Antibody variants against a Pseudomonas DUF4440 domain-containing protein

The target, a DUF4440 domain-containing protein from Pseudomonas: MKISKACLEPVIHALEASLLERKTRLDRDMLTRLLAQDFVEFGAEGIAWNRSQTIDALLVQDFVQRQITDFQIRILSEKVVLATYRCTVDSPSGTRDSLRSSIWRRLGVDWQMAFHQGTTRAAEI

The starting antibody Fv: VH: QVQLVQSGAEVKKPGSSVKVSCKASGGTFRGSSIHWVRQAPGQGLEWIGRIQIRNDYTNYNQKFKGRATITADKSTSTAYMELSSLRSEDTAVYYCARDGVDFFTDGGYWGQGTLVTVSS VL: QIQLTQSPSSLSASVGDRVTITCSASSSIDLDYWYQQKPGKAPKAWIYFTDNLESGVPSRFSGSGSGTDYTLTISSLQPEDFATYYCQQDYSSPLTFGGGTKVEIK

This is the structural model for those sequences.
């Protein structure tokens, strides 16, 4: 089944956005369905997290609303998509930006995130 | 190579508590999760709970919530499981098992098991 | 809680036989592990994420499945394969195991 970028990009965008919603980030079952069994996240500390560890950590974190801009996908294969975007969060210490990348892998008719990494943007290099 | 070495067998009376230790060597302890699983004689495997070492987050099987306490000491690379209000049906071999967070290492390492016998 | 039902609970087979063990979940999951356990020993991780063999596991073993139905297959049973095999999920809390399938050699 051939998938065009124009058709797929809104689907992947909605999935990324759903992972930023309060109801999703507090719901173990929803997180488990959205993350691949072999999911890995490289955290800001340079430490890898697997699926269960990521979910456990999210369930105890305070929720902070994040916003996605500059969302783009690159179709790497019939079942593999790279998503890239800017993520911003407002906090008492100011607005923080990061560049994000995710690998989404198709499982039947559904998509699961197999990899995520964020890189905090410096104000200036 | 990862190794998990558990404390020795224990004989306990009903109503008492037991604390089993699990010392890890090899691999990255701080980046791992330690699970506790038990097996009654002639029976299958039953999950008690786990601890994520990095942040001390614990998750328990509801069956054991209130009786089981899982902790870890990062300075000695040792996890502990304490089970209180012991009953005869708590007689089992208790295993610790490592679930790796390190992207580059295998998970699925188990300790040798600790027999806990609860009898009057 | 996810119930994992293994079938059969035990079986006897001859060396060289093809053996299939099933693990059925009460609702859709992804299966995290198959374990092999020999008497008096701790379980050993055998197959992870449905169909990936752990290091050192003979190629006569394979795993398959999706949704609610998973299998472990031994293509040509060997004497060292007698053991009890357990499936395990961590898709939904609490983590659960199947009841086990004891494989005996005739």
């Amino acid at each position: 089944m051939k998938i065009s970028k124009a058709c797929l990009e809104p689907v992947i965008h909605a999935l990324e956005a759903s992972l930023l919603e309060r109801k999703t980030r507090l719901d173990r079952d929803m997180l488990t369905r959205l993350l691949a069994q072999d999911f890995v996240e490289f955290g800001a500390e340079g430490i890898a997290w697997n699926r269960s560890q990521t979910i456990d950590a999210l369930l105890v974190q305070d929720f902070v609303q994040r916003q996605i801009t500059d969302f783009q996908i690159r179709i790497l294969s019939e079942k593999v998509v790279l998503a890239t975007y800017r993520c911003t969060v407002d906090s008492p210490s100011g607005t923080r930006d990061s560049l994000r990348s995710s690998i989404w892998r198709r499982l039947g008719v559904d998509w699961q995130m197999a990899f995520h990494q964020g890189t905090t943007r410096a104000a200036e290099i | 190579q990862v190794q998990l070495v558990q404390s020795g067998a224990e004989v306990k009376k009903p109503g008492s508590s037991v604390k089993v230790s699990c010392k890890a060597s090899g691999g990255t302890f701080r980046g791992s999760s330690i699970h506790w699983v038990r097996q009654a004689p002639g029976q299958g495997l039953e999950w008690i709970g786990r601890i994520q070492i990095r942040n001390d987050y614990t998750n328990y099987n509801q069956k054991f919530k209130g009786r089981a306490t899982i902790t870890a000491d990062k300075s000695t690379s040792t996890a502990y499981m304490e089970l209180s209000s012991l009953r005869s049906e708590d007689t089992a071999v208790y295993y610790c098992a490592r679930d790796g967070v390190d992207f580059f290492t295998d998970g699925g390492y188990w300790g040798q098991g600790t027999l806990v016998t609860v009898s009057s | 809680q996810i119930q994992l039902t293994q079938s059969p609970s035990s079986l006897s087979a001859s060396v060289g036989d093809r053996v299939t063990i099933t693990c059925s979940a009460s609702s859709s999951i992804d299966l995290d592990y198959w374990y092999q356990q020999k008497p008096g020993k701790a379980p050993k991780a055998w197959i992870y994420f449905t169909d990936n063999l752990e290091s050192g596991v003979p190629s006569r073993f394979s795993g398959s499945g999706s949704g609610t139905d998973y299998t472990l297959t031994i293509s040509s049973l060997q004497p060292e394969d007698f053991a009890t095999y357990y499936c395990q999920q961590d898709y939904s809390s609490p983590l659960t195991f199947g009841g086990g399938t004891k494989v005996e050699i005739k």

The target site spans helical residues, including Arg28, Arg51, Ser52, Gln53, Asp56 and Val60, a hydrophobic strand surface around Ile47 and Trp49, and polar loop residues Gln37, Asp38, Glu45 and Asn50. Antibody residues are marked heavy-chain or light-chain and numbered sequentially along each chain. All structures and binding effects described here are computational predictions, not laboratory measurements. Each round changes the incumbent, the best design so far.

Round one puts serine in place of light-chain Asp90, which grazes target Arg51 and Ser52. The change is computed to be strongly unfavorable. No reliable binding arrangement emerges, perhaps because the negative charge near that arginine matters.

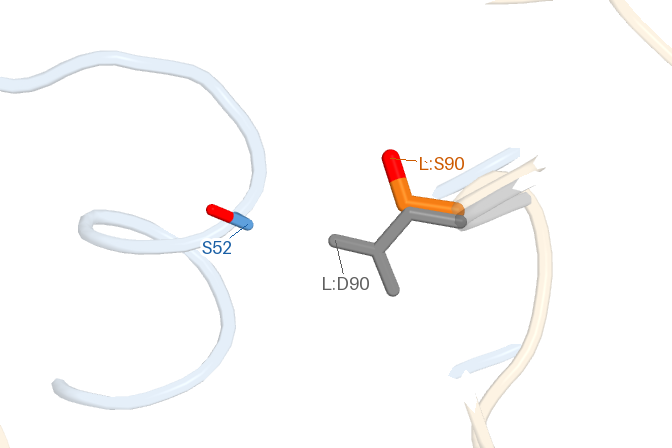
Serine (orange) in place of light-chain Asp90 (gray), overlaid on the incumbent complex beside target Ser52 (blue). The close-ups each come from a single predicted structure, whose polar contacts are dashed; the description keeps to bonds found in a majority of the models.

Round two tries glutamate in place of light-chain Phe49, which rests against target Gln37 and Asp38. Predicted binding is far weaker. The antibody cannot be placed with confidence; lost packing and repulsion from the aspartate are plausible causes.

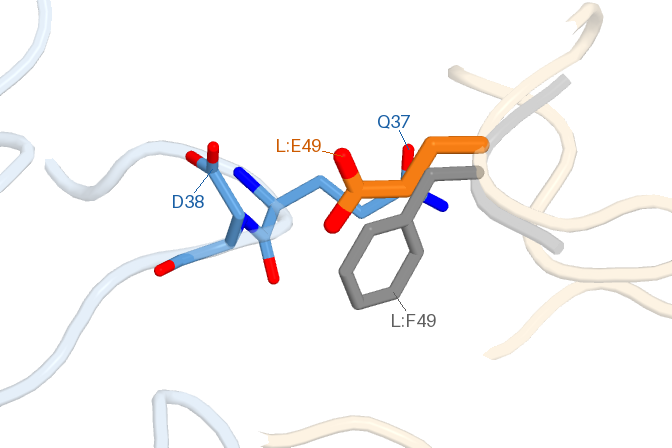
Glutamate in place of light-chain Phe49, overlaid beside target Gln37 and Asp38.

Round three tests arginine in place of heavy-chain Gln52, which touches target Trp49 and Gln53 and hydrogen-bonds to the latter's backbone. This variant is predicted to bind much more weakly. Its position is uncertain, but arginine may be too long to preserve that bond.

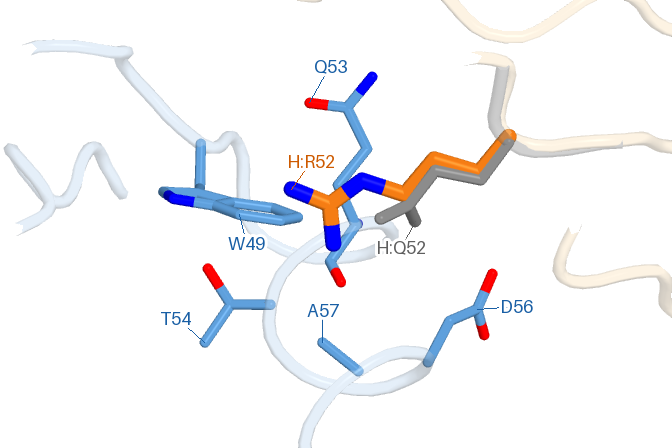
Arginine in place of heavy-chain Gln52, overlaid near target Trp49 and Gln53.

Round four puts isoleucine in place of heavy-chain Tyr57, which lies against target Asp56 and Val60. The change is computed to be strongly favorable and is kept. Isoleucine retains both contacts and adds target Ala57, while heavy-chain Arg30 reaches target Ile47. A compact hydrophobic side chain probably fits this helix better.

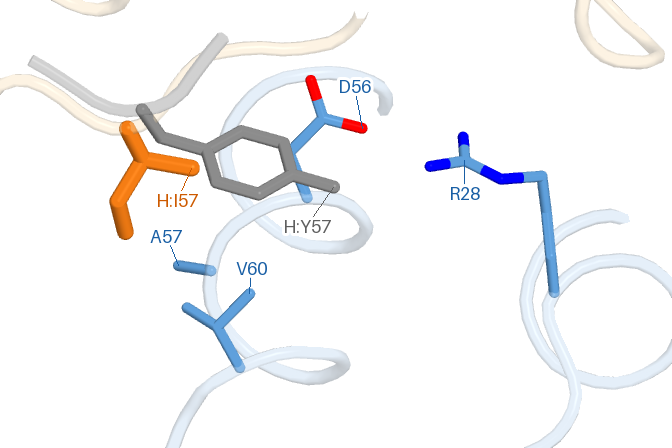
Isoleucine in place of heavy-chain Tyr57, with target Asp56, Ala57 and Val60.

Round five tries isoleucine in place of heavy-chain Gln52, which still touches target Gln53 and bonds to its backbone. Weaker binding is predicted. Isoleucine keeps the packing without the bond, while heavy-chain Arg30 loses target Ile47 and heavy-chain Gly31 loses its backbone bond to target Gln53. The glutamine amide may anchor this region.

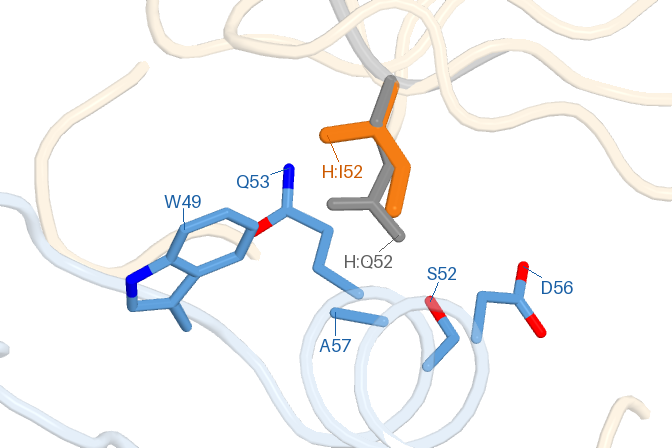
Isoleucine in place of heavy-chain Gln52, with target Trp49 and Gln53.

Round six tests aspartate in place of heavy-chain Arg50, which forms a salt bridge with target Asp56 but lies near positively charged target Arg28. The reversal is computed to be unfavorable. Two aspartates now sit close together, and trading attraction for repulsion likely outweighs any relief between the arginines. Heavy-chain Gln52 regains target Trp49, but heavy-chain Arg54 loses its bond to the backbone of target Ala48.

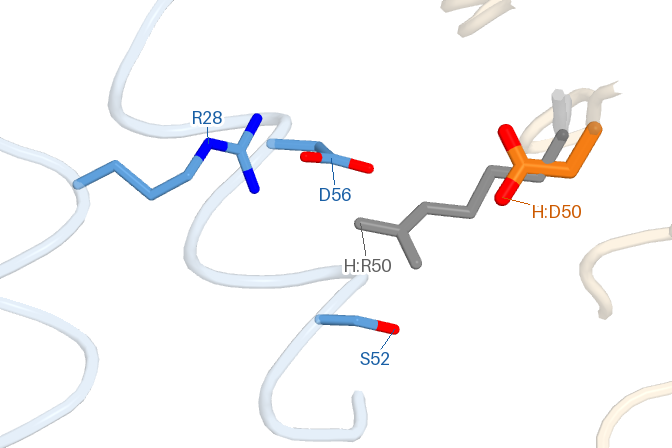
Aspartate in place of heavy-chain Arg50, with target Arg28 and Asp56.

Round seven puts tyrosine in place of heavy-chain Arg54, which salt-bridges to target Glu45, covers Ile47 and Trp49, and bonds to the Ala48 backbone. The variant is predicted to bind more tightly and becomes the incumbent. Tyrosine lies across target Glu45, Ile47 and Trp49 and hydrogen-bonds to the glutamate, while heavy-chain Asn59 meets target Asp56. A ring seems to suit this largely hydrophobic patch.

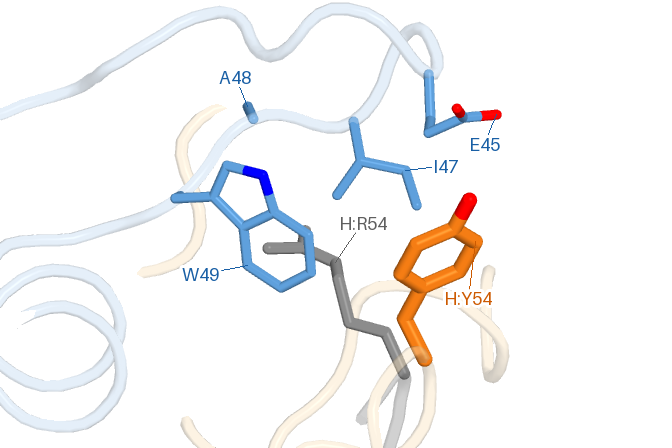
Tyrosine in place of heavy-chain Arg54, with target Glu45, Ile47, Ala48 and Trp49.

Round eight tries lysine in place of light-chain Asp90, in marginal contact with target Arg51 and Ser52. Much weaker binding is predicted. No dependable complex results, possibly because lysine brings positive charge toward the arginine.

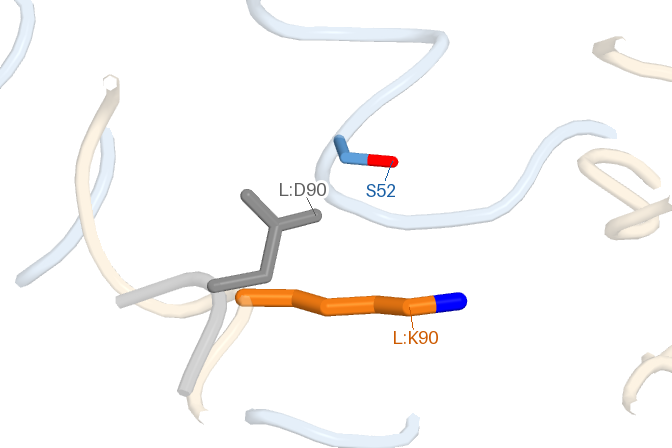
Lysine in place of light-chain Asp90, overlaid beside target Ser52.

Round nine tests threonine in place of light-chain Phe49, whose ring spans target Gln37 and Asp38. This is computed to be highly unfavorable. Threonine reaches only the glutamine, suggesting that the ring's breadth matters even when no charge is introduced.

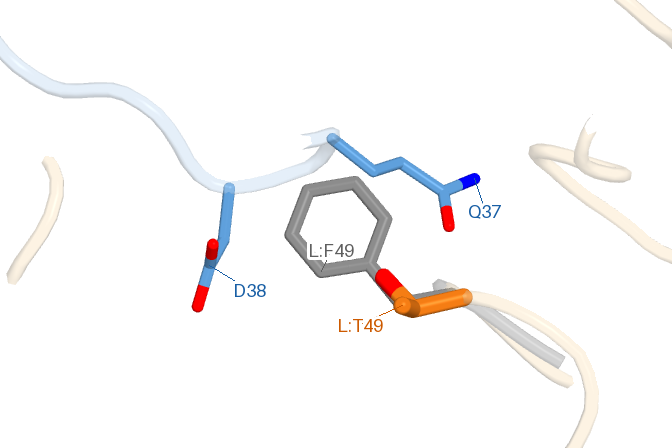
Threonine in place of light-chain Phe49, with target Gln37 and Asp38.

Round ten puts tyrosine in place of light-chain Ser93, which sits against target Arg28. The antibody is predicted to bind far more weakly. Without a trustworthy arrangement to inspect, crowding by the larger side chain is only a guess.

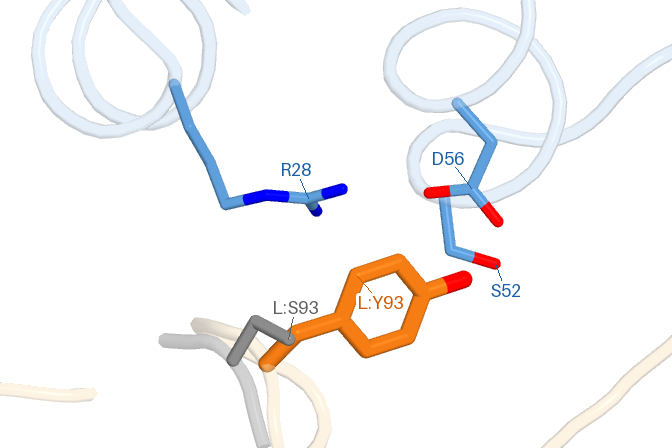
Tyrosine in place of light-chain Ser93, overlaid near target Arg28, Ser52 and Asp56.

Round eleven tries asparagine in place of heavy-chain Asp102, which has no consistent target partner. Predicted binding is essentially unchanged, so the incumbent stays. Asparagine touches target Asp38, a contact that apparently adds little.

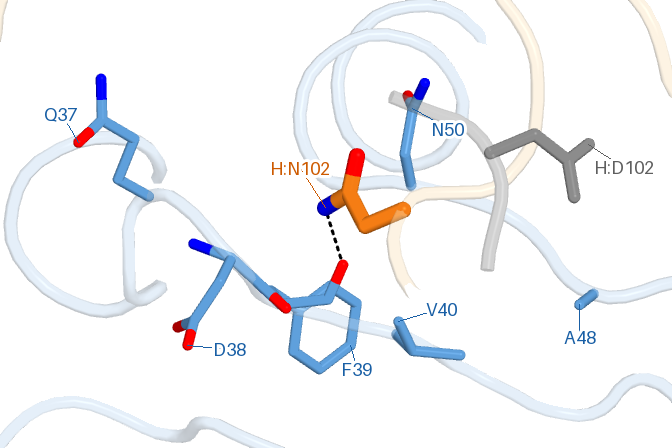
Asparagine in place of heavy-chain Asp102, with target Asp38, Val40 and Asn50.

Round twelve tests valine in place of light-chain Asp90, which brushes target Arg51 and Ser52. The computed effect is strongly unfavorable, and the antibody's placement is unresolved. With polar, positive and hydrophobic replacements all faring poorly, the carboxylate itself seems important.

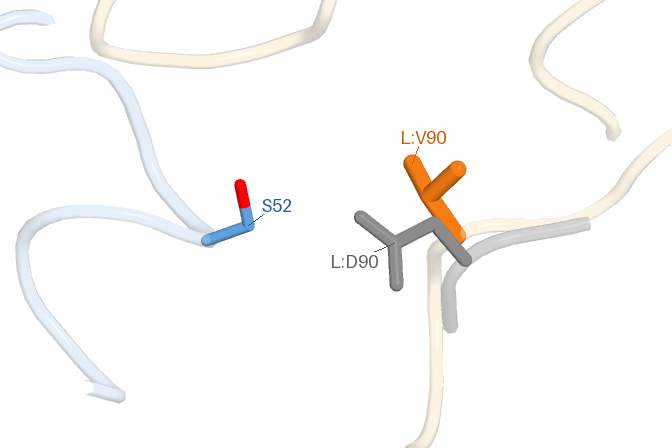
Valine in place of light-chain Asp90, overlaid beside target Ser52.

Round thirteen puts tyrosine in place of light-chain Asp32, which hydrogen-bonds to target Gln37. The variant is predicted to bind more weakly. Tyrosine only skims the glutamine. Heavy-chain Phe103 gains contact with target Ala48 and light-chain Asp90 salt-bridges to target Arg51, but these apparently cannot repay the lost bond.

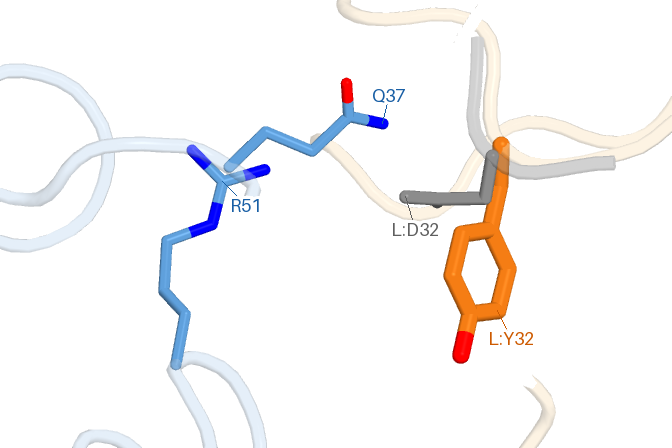
Tyrosine in place of light-chain Asp32, with target Gln37 and Arg51.

Round fourteen tries tyrosine in place of heavy-chain Phe104, which leans on target Phe42 and Ala48. The change is computed to be favorable and is carried forward. Tyrosine exchanges that packing for a hydrogen bond to target Asn50, so the added hydroxyl probably supplies the benefit.

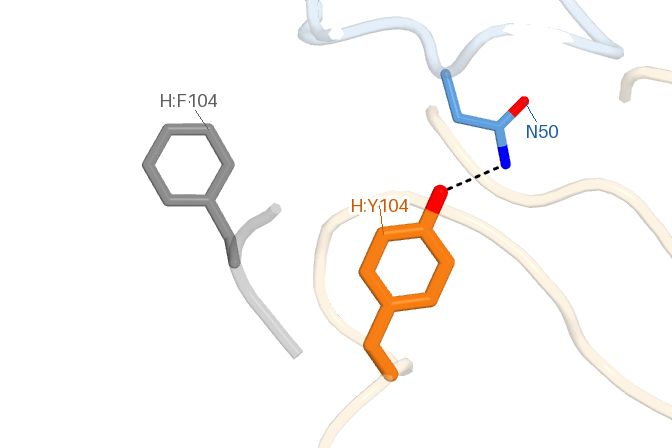
Tyrosine in place of heavy-chain Phe104 beside target Asn50, with the earlier antibody overlaid on the new complex.

Round fifteen tests phenylalanine in place of heavy-chain Tyr54, which now contacts target Glu45, Ile47 and Trp49 without a hydrogen bond. The computed effect is about neutral, and tyrosine stays. Phenylalanine keeps the same contacts, suggesting that here the ring matters more than the hydroxyl.

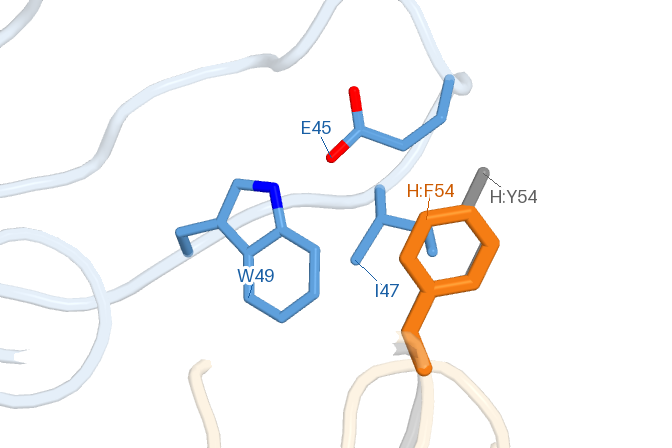
Phenylalanine in place of heavy-chain Tyr54, with target Glu45, Ile47 and Trp49.

The best design carries heavy-chain Ile57, Tyr54 and Tyr104 and is predicted to bind far more tightly than the start. Its sequence is: VH: QVQLVQSGAEVKKPGSSVKVSCKASGGTFRGSSIHWVRQAPGQGLEWIGRIQIYNDITNYNQKFKGRATITADKSTSTAYMELSSLRSEDTAVYYCARDGVDFYTDGGYWGQGTLVTVSS VL: QIQLTQSPSSLSASVGDRVTITCSASSSIDLDYWYQQKPGKAPKAWIYFTDNLESGVPSRFSGSGSGTDYTLTISSLQPEDFATYYCQQDYSSPLTFGGGTKVEIK

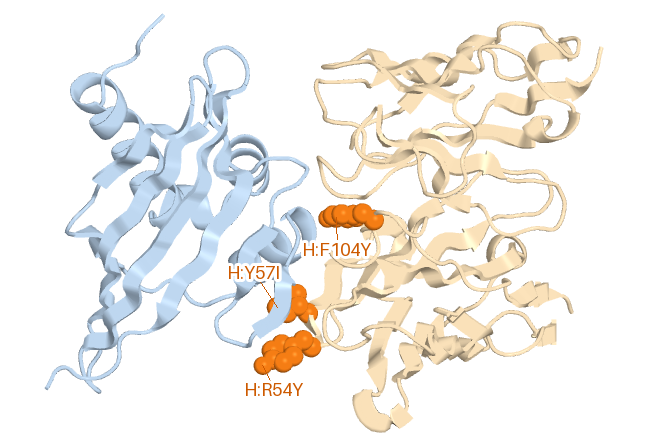
The final complex, with the target pale blue, the antibody pale orange and side chains differing from the start as orange spheres.

On the heavy chain, the predictions favor a compact hydrophobic residue at 57 against target Asp56, Ala57 and Val60, an aromatic ring at 54 over target Ile47 and Trp49, and tyrosine at 104 bonding to target Asn50. They also favor keeping heavy-chain Arg50 for its salt bridge to target Asp56, and heavy-chain Gln52 for its bond to the target Gln53 backbone.

On the light chain, they favor Phe49 across target Gln37 and Asp38, aspartate at 32 bonding to that glutamine, aspartate at 90, which bonds to target Ser52 in the final complex, and a small serine at 93 beside target Arg28. They argue against reversing charges near complementary partners, trading hydrogen bonds for bulk at heavy-chain 52 or light-chain 32, and treating a lightly contacting residue such as light-chain Asp90 as expendable.